The target is transcription elongation factor SPT4 from leotiomyceta.

Target sequence: MTTRSSRACLVCSVVLPQAKFVQSGCPNCEDFLEMRGSQDVVLDCTSEVFEGVMFLTTHAANDSWVAKWQRLQGYLPGLYAVKVNGILSEEYIAAAENAGVKYIPRDGSATTDDQ

Starting nanobody, numbered sequentially along the chain: QVQLVESGGGSVQAGGSLRLSCAASGNTFSVRTYGWFRQAPGKEREGVAALIPDYDITYYADSVKGRFTVSLDNAKNTVYLQMNSLKPEDTALYYCAAARRYLSEERVKPENFDYWGQGTQVTVSA

Predicted starting complex, target first:
């Protein structure tokens, strides 16, 4: 497994190798995306196209102004993308919303009023 | 269904060390977060340390940072809590716990853990 196969989750923007998503799932979204064990779900819910990588520490996850701006508050420590380009299908958007997670794209298209 | 059995508790003088063990058995592949909790007489059960093995994430209560270390031996499915520089206020019944979900630090609370051990007593005399 190499870093060239890294992907970013379309919902939470965590950056992991593809194999890690398949092996362990998404650390933040697994309850509703159910990536673990499914390469197809991983490919559908993550993107190879991302930019602006930053590291989120435990303290930054709860207190950082940057974490608030990037909508990362409460997520596990790790590596996150500022922007993730890709399309999350309505099936997965609905799964997130049924779990109480409002899907807001991380591709820079979000408006200032509802984000 | 995961079974957890703690051991390694005992009595020690202040400044001493103990290592607690928590042997996990059953469907341990389903465990995403391990936790150590403690309960002193007359107090509520509180989180001490937690470990998310898949992502090498550890959390520690402020009162034990720098003194306690949590770890996992994958080959033995055994979680350890190394407790150094022990203080009388560390006296408590210590519990091992496991959860089927990845838990953020703020969610390391008793209600979010699915499986519990019976506890092992740690007593630190002045």
């Amino acid at each position: 497994m190499t870093t060239r196969s890294s992907r970013a989750c379309l919902v939470c923007s965590v950056v992991l190798p593809q194999a890690k998503f398949v092996q362990s799932g998404c650390p933040n979204c697994e309850d509703f995306l159910e990536m673990r064990g499914s390469q197809d779900v991983v490919l559908d819910c993550t993107s190879e196209v991302f930019e602006g990588v930053m590291f989120l520490t435990t303290h930054a996850a709860n207190d950082s102004w940057v974490a608030k701006w990037q909508r990362l508050q409460g997520y596990l420590p790790g590596l996150y993308a500022v922007k993730v380009n890709g399309i999350l299908s309505e099936e997965y958007i609905a799964a997130a919303e049924n779990a109480g997670v409002k899907y807001i794209p991380r591709d820079g298209s979000a408006t200032t009023d509802d984000q | 269904q995961v079974q957890l059995v703690e051991s390694g508790g005992g009595s020690v003088q202040a400044g001493g060390s103990l290592r607690l063990s928590c042997a996990a058995s059953g469907n341990t592949f389903s465990v995403r977060t391990y936790g150590w909790f403690r309960q002193a007489p007359g107090k509520e059960r509180e989180g001490v340390a937690a470990l998310i093995p898949d992502y090498d994430i550890t959390y520690y209560a402020d009162s034990v940072k720098g003194r306690f270390t949590v770890s996992l031996d994958n080959a033995k499915n055994t979680v350890y809590l190394q407790m150094n520089s022990l203080k009388p206020e560390d006296t408590a019944l210590y519990y091992c716990a496991a959860a089927r979900r990845y838990l953020s630090e703020e969610r390391v609370k008793p209600e979010n853990f699915d499986y519990w051990g019976q506890g092992t007593q740690v007593t630190v005399s002045a």

All structures and outcomes described here are computed predictions, and none has been tested at the bench.

The first mutant, Y59L/E105T, is predicted to weaken binding, so the starting design remains the reference, the design on which the next changes are made. In the binder's CDR3, E105 rests against target T58, whereas the shorter threonine finds no lasting partner. In CDR2, Y59 only grazes target T58, L76 and P77, and leucine grazes just the first two. Either loss could contribute.

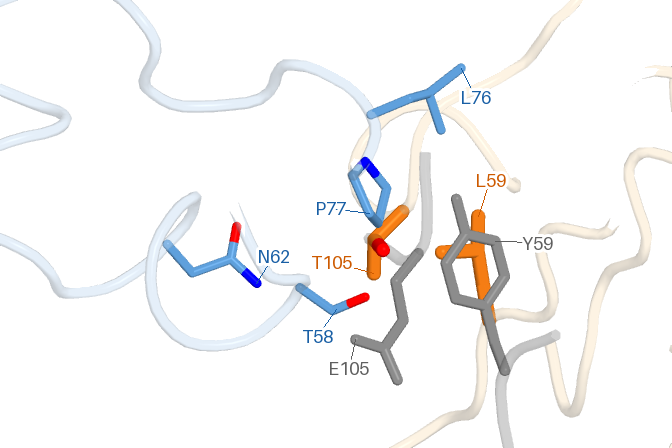
Y59L/E105T beside target T58, N62, L76 and P77, with old side chains in gray, new ones in orange and target residues in blue. The close-ups each come from a single predicted structure, whose polar contacts are dashed; some don't hold up in repeat predictions, and the text doesn't count them.

Y55N/R101E ranks far lower. In the reference, binder Y55 lies against target L16, K20, S24 and P27 and hydrogen-bonds to the backbone of G25, while binder R101 forms a salt bridge with target D31. The mutant cannot be placed reliably on the target. Asparagine probably covers too little of the ring's site, and glutamate would face a like charge.

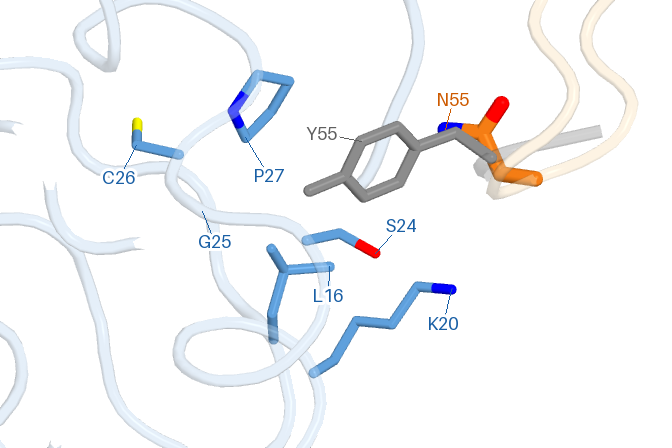
Y55N laid onto the reference pose, with target L16, K20, S24, G25 and P27.

With F29S/R32L/E106Y, predicted binding is reduced. The binder's CDR1 residues F29 and R32 both lean on target R36, despite the two arginines' shared charge, and binder E106 skims target N62 and G74. Removing the charge conflict might seem helpful, but it may also cost packing. The mutant's pose is too uncertain to show which change matters.

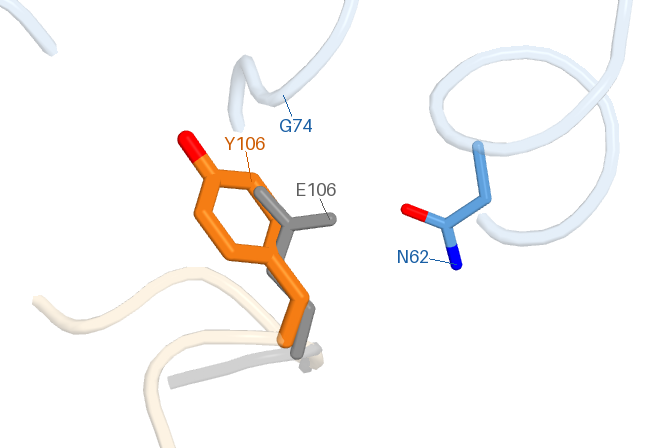
E106Y beside target N62 and G74.

Y55N/L103I is predicted to weaken binding greatly, and it yields no dependable pose. Binder L103 has only a glancing contact with target L76, so the loss of the well-packed Y55 ring is the likelier cause. This time the drop occurs with binder R101 intact.

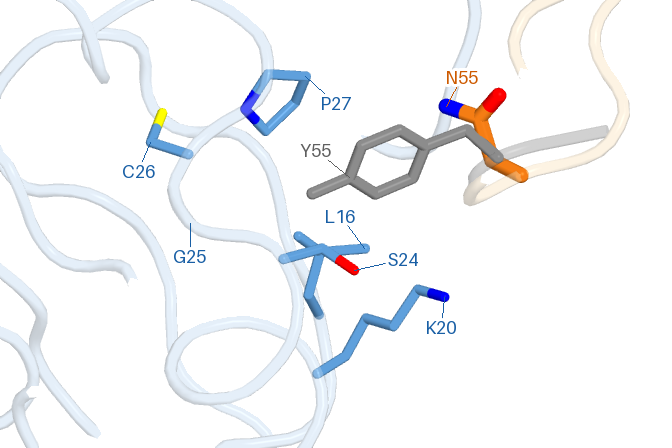
Y55N superimposed on the reference pose, near target L16, K20, S24 and P27.

R32I/Y55N also ranks far lower. It replaces the binder arginine lying against target R36 along with the tyrosine, and the model settles on no clear arrangement. Y55N has now fared badly with three different companions, which suggests that a small polar amide cannot stand in for a broad ring against target L16 and P27.

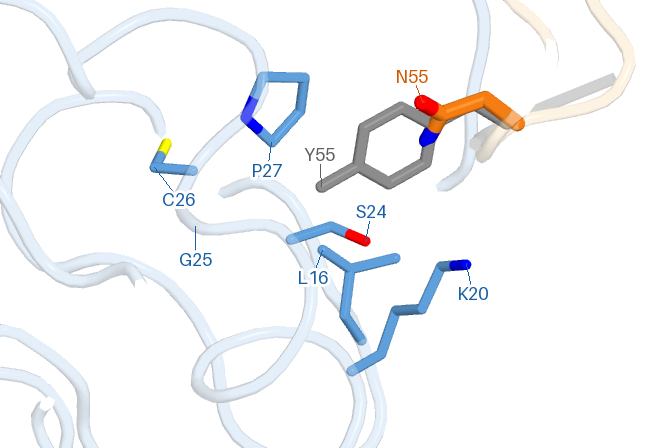
Y55N in the reference pose, among target L16, K20, S24, C26 and P27.

Y55F/Y59L is predicted to strengthen binding and becomes the reference. Binder F55 keeps the packing against target L16, K20, S24 and P27 while giving up the hydrogen bond to G25, so the ring appears to matter more than the hydroxyl. Binder L59 lightly touches target T58 and L76. Elsewhere, binder Y102 gains contact with target E30, and binder R107 forms a salt bridge with target D31. Neither change is tested alone, so the gain belongs to the pair.

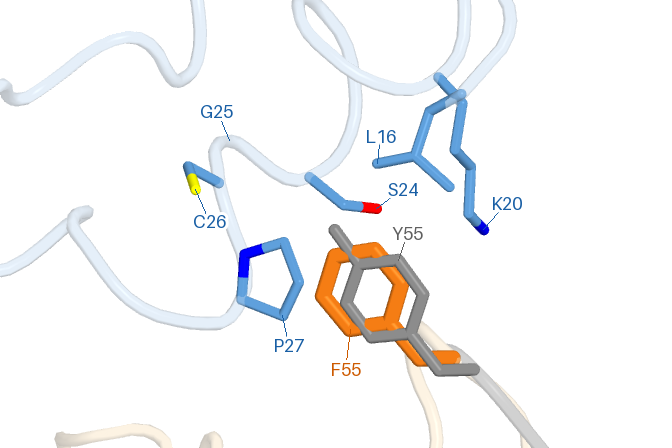
Y55F with target L16, K20, S24, G25 and P27.

Predicted binding is sharply reduced for I57L/Y102F/E105D. Binder L57 still sits on target L76 and P77, and binder D105 retains the hydrogen bond that E105 now makes to target N62. The clearest difference is at binder position 102. Tyrosine hydrogen-bonds to the backbone of target S24 and lies against C26, P27 and E30, whereas phenylalanine loses that bond and contacts P27 and L76. Here the hydroxyl probably helps hold the ring in place.

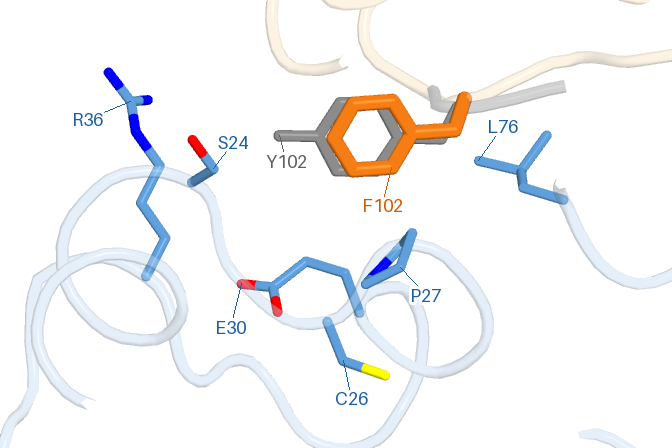
Y102F with target S24, C26, P27, E30 and L76.

E106S/R107Q ranks higher, and both changes are carried forward. Binder E106 loses a faint contact with target G74, and binder R107 loses its salt bridge with target D31. Neither replacement engages the target steadily, so the contacts do not explain the gain, although that salt bridge is evidently dispensable in the model.

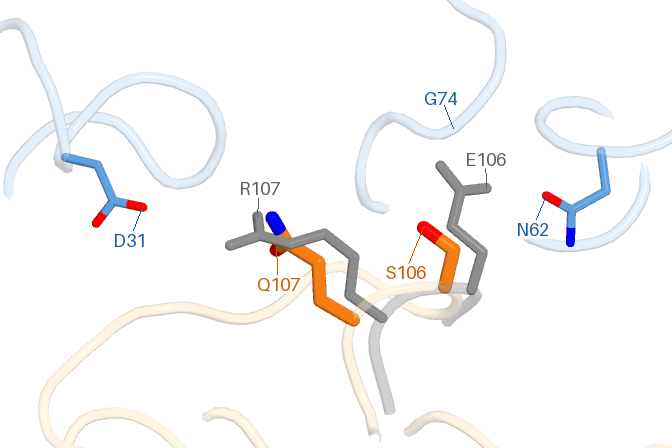
E106S/R107Q near target D31, N62 and G74.

F29S/E105T leaves predicted binding essentially unchanged, and the reference stands. Serine gives up binder F29's now marginal contact with target R36. Threonine trades the hydrogen bond to target N62 for light contact with T58 and N62. Meanwhile binder L59 settles onto target P77 and binder F55 loses its packing against target L16, shifts that may offset each other.

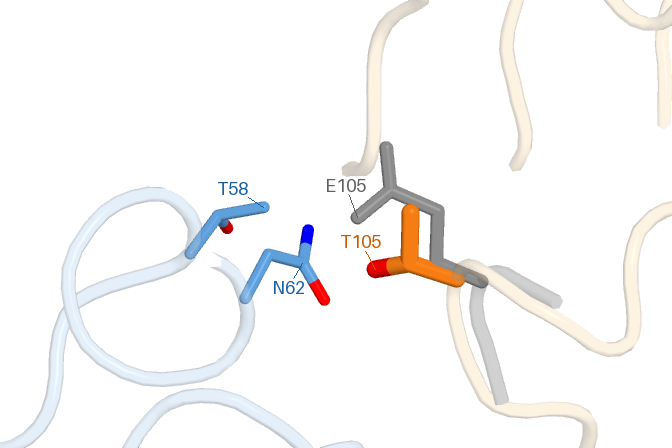
E105T beside target T58 and N62.

D54Y/E105V is predicted to weaken binding substantially. In the reference, binder D54 makes a backbone hydrogen bond with target K20, rests on S24 and forms a salt bridge with R36, while binder E105 bonds to target N62. The mutant has no trustworthy pose. Since the previous mutant tolerates losing the N62 bond, suspicion falls on the tyrosine, which is uncharged and may be too bulky.

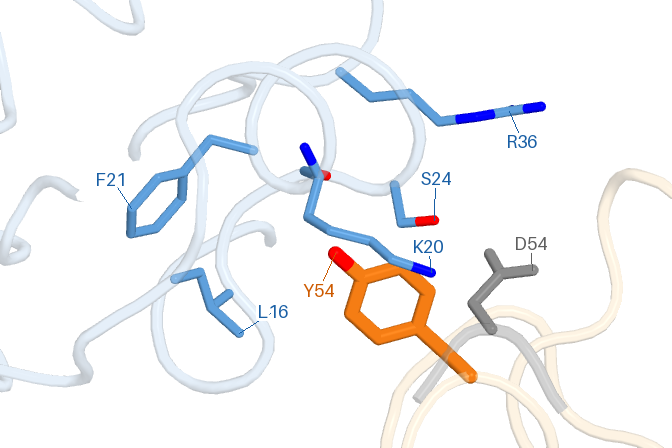
D54Y among target L16, K20, F21, S24 and R36.

With F29S/E105Q/V108T, predicted binding is improved, giving a new reference. Binder S29 lacks the ring's slight contact with target R36, and binder Q105 brushes target T58 instead of bonding to N62. Binder position 108 has no steady contact before or after. Binder L59 gains packing against target P77, but it does so in the neutral F29S/E105T mutant too, so the source of the improvement is unclear.

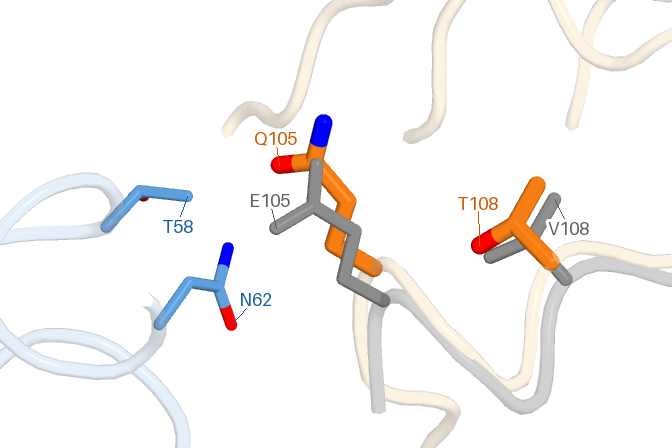
E105Q/V108T with target T58 and N62.

R32N/L103E ranks far below this reference and cannot be positioned with confidence. The changes remove binder R32, which lies along target R36, and binder L103, which skims target L76. Asparagine may be too short to preserve the packing, and glutamate may bring an unwelcome charge near a nonpolar surface.

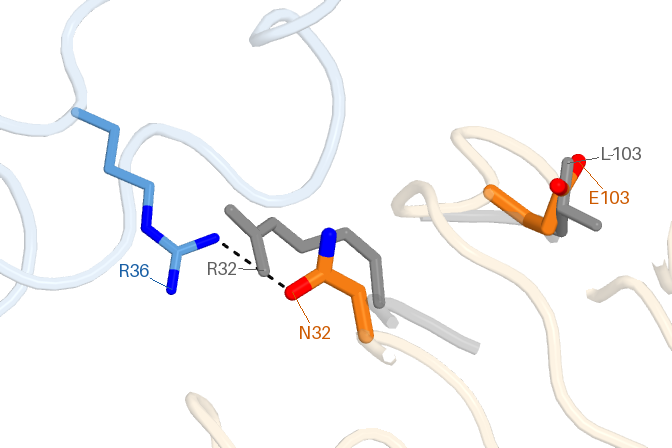
R32N/L103E with target R36.

For L59Y/L103I/S104N, predicted binding is reduced. Binder N104 hydrogen-bonds to the backbone of target G74, which serine only approaches, binder Q105 gains a bond to target N62, and binder I103 stays marginal. However, binder position 59 moves from target L76 and P77 to T58 and P77, and binder Y102 loses its packing on target E30. The added hydrogen bonds apparently do not repay these losses.

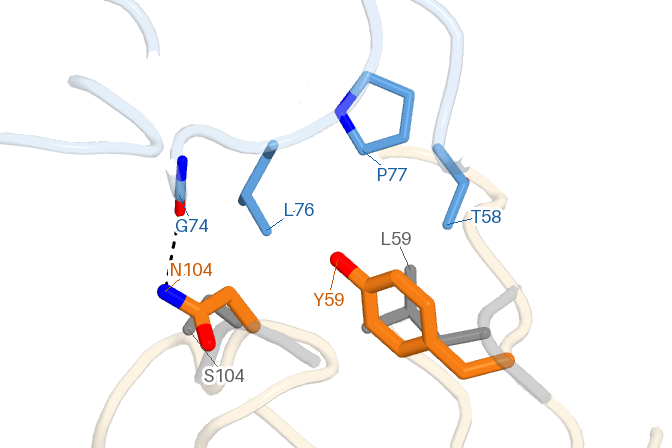
L59Y and S104N with target T58, G74, L76 and P77.

F55L/R101L is predicted to weaken binding severely, leaving no reliable pose. Leucine keeps binder position 55 hydrophobic but lacks the flat face that spans target L16, K20, S24 and P27. At binder position 101 it cannot form the salt bridge with target D31. Either loss could account for the result.

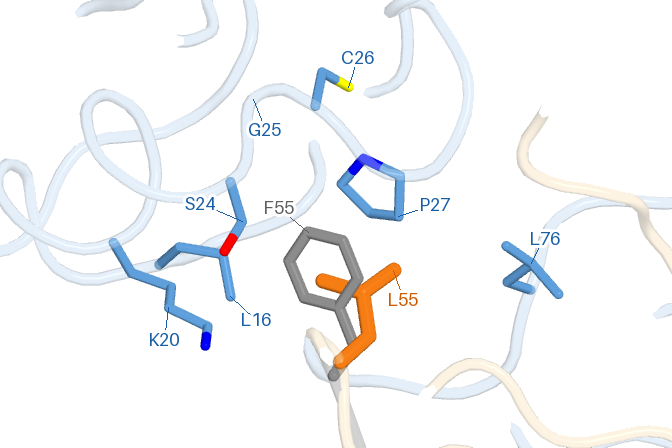
F55L overlaid on the reference pose, with target L16, K20, S24, P27 and L76.

R101G/L103E ranks much lower, and its placement is again uncertain. Glycine removes the binder's positive partner for target D31 and may loosen CDR3. Glutamate replaces the leucine near target L76, adding negative charge to a loop that faces target E30 and D31. Together they probably make the loop a poor electrostatic match.

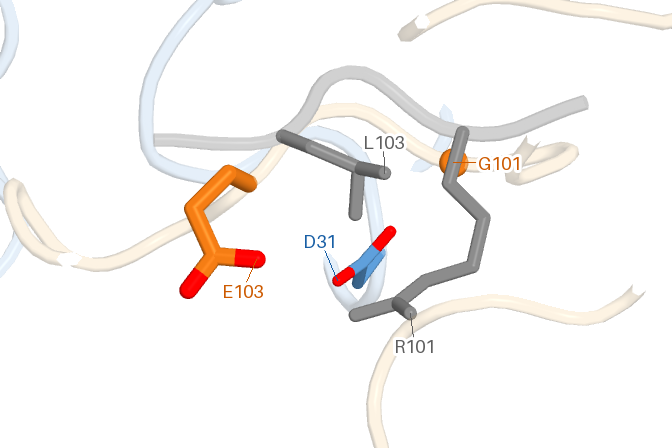
R101G/L103E with target D31.

Predicted binding is greatly reduced by I57V/S104P. Binder I57 reaches both target L76 and P77, while valine, one carbon smaller, reaches only P77. Binder P104 grazes target G74 and L76 just as serine does, but proline restricts the backbone and removes its amide hydrogen. Lost packing, loop strain or both may be responsible.

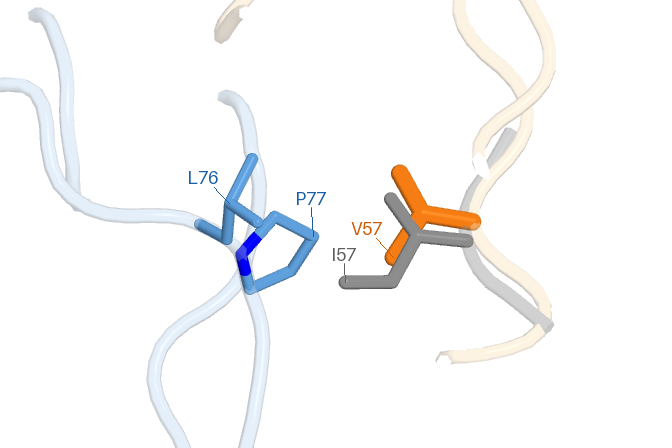
I57V against target L76 and P77.

F55T/S104N ranks far lower and gives no convincing pose. Binder S104 is only peripheral to target G74 and L76, and S104N has already appeared in a mutant that keeps its pose. The stronger suspect is therefore threonine, which is probably too small to replace the ring across target L16, K20, S24 and P27.

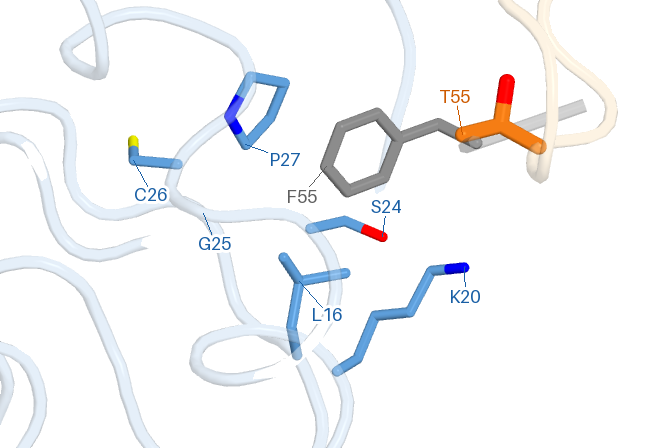
F55T placed in the reference pose, beside target L16, K20, S24 and P27.

Y102Q/L103S is predicted to weaken binding markedly. Binder Q102 hydrogen-bonds to the backbone of target S24 and C26 and still meets E30, but loses the ring's packing on S24, C26 and P27. Binder position 103 shifts its light contact from target L76 to P27, N28 and D31. Binder S104 gains contact with target Y75, while binder R101 touches target D31 without its salt bridge. Hydrogen bonding alone seems insufficient at position 102.

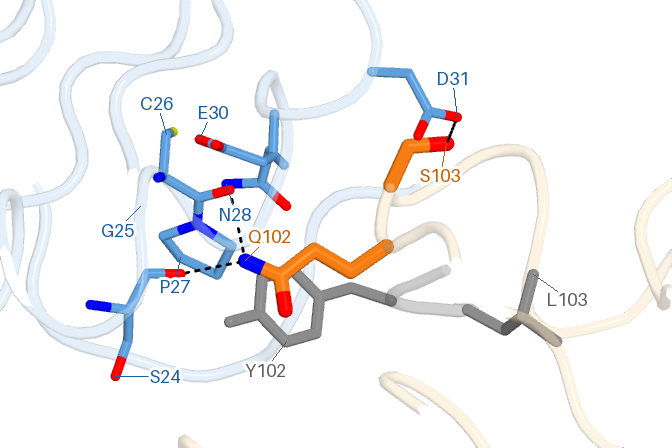
Y102Q/L103S with target S24, C26, P27, N28, E30 and D31.

The best design overall is F29S/Y55F/Y59L/E105Q/E106S/R107Q/V108T, which ranks far higher than the starting nanobody and has a confidently predicted interface.

Final sequence: QVQLVESGGGSVQAGGSLRLSCAASGNTSSVRTYGWFRQAPGKEREGVAALIPDFDITLYADSVKGRFTVSLDNAKNTVYLQMNSLKPEDTALYYCAAARRYLSQSQTKPENFDYWGQGTQVTVSA

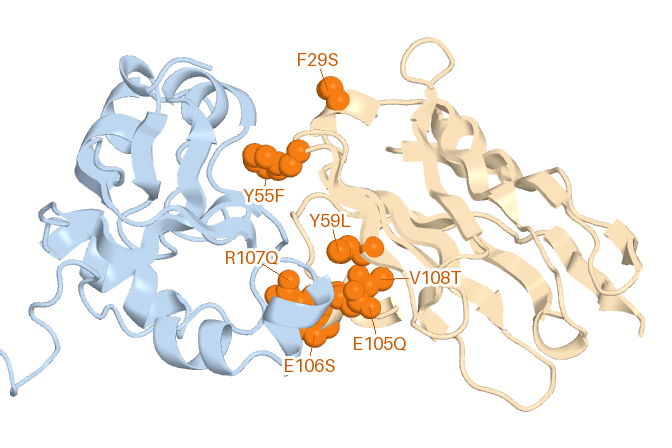
The final complex, with the target in pale blue, the binder in pale orange and side chains that differ from the start as orange spheres.

Against SPT4, the predictions favor a binder built around two aromatic rings. Binder F55 covers target L16, K20, S24 and P27 and needs no hydroxyl. Binder Y102 appears to need both its ring, against target S24, C26, P27 and E30, and its hydroxyl, for the S24 backbone. Nearby, the binder's aliphatic I52, I57 and L59 cover target L76, with the latter two also reaching P77. The favored polar residues are binder D54 beside target K20 and S24, and binder R101 paired with target D31. Binder R32 is worth keeping despite its proximity to target R36, since every mutant replacing it ranks lower.

Because the changes come in groups, these preferences are inferences. The predictions accommodate neutral polar side chains at binder positions 29 and 105 through 108. They disfavor nonaromatic residues at 55 or 102, bulk at 54, a shorter side chain at 57, loss of the positive charge at 101, an acid at 103 and proline at 104.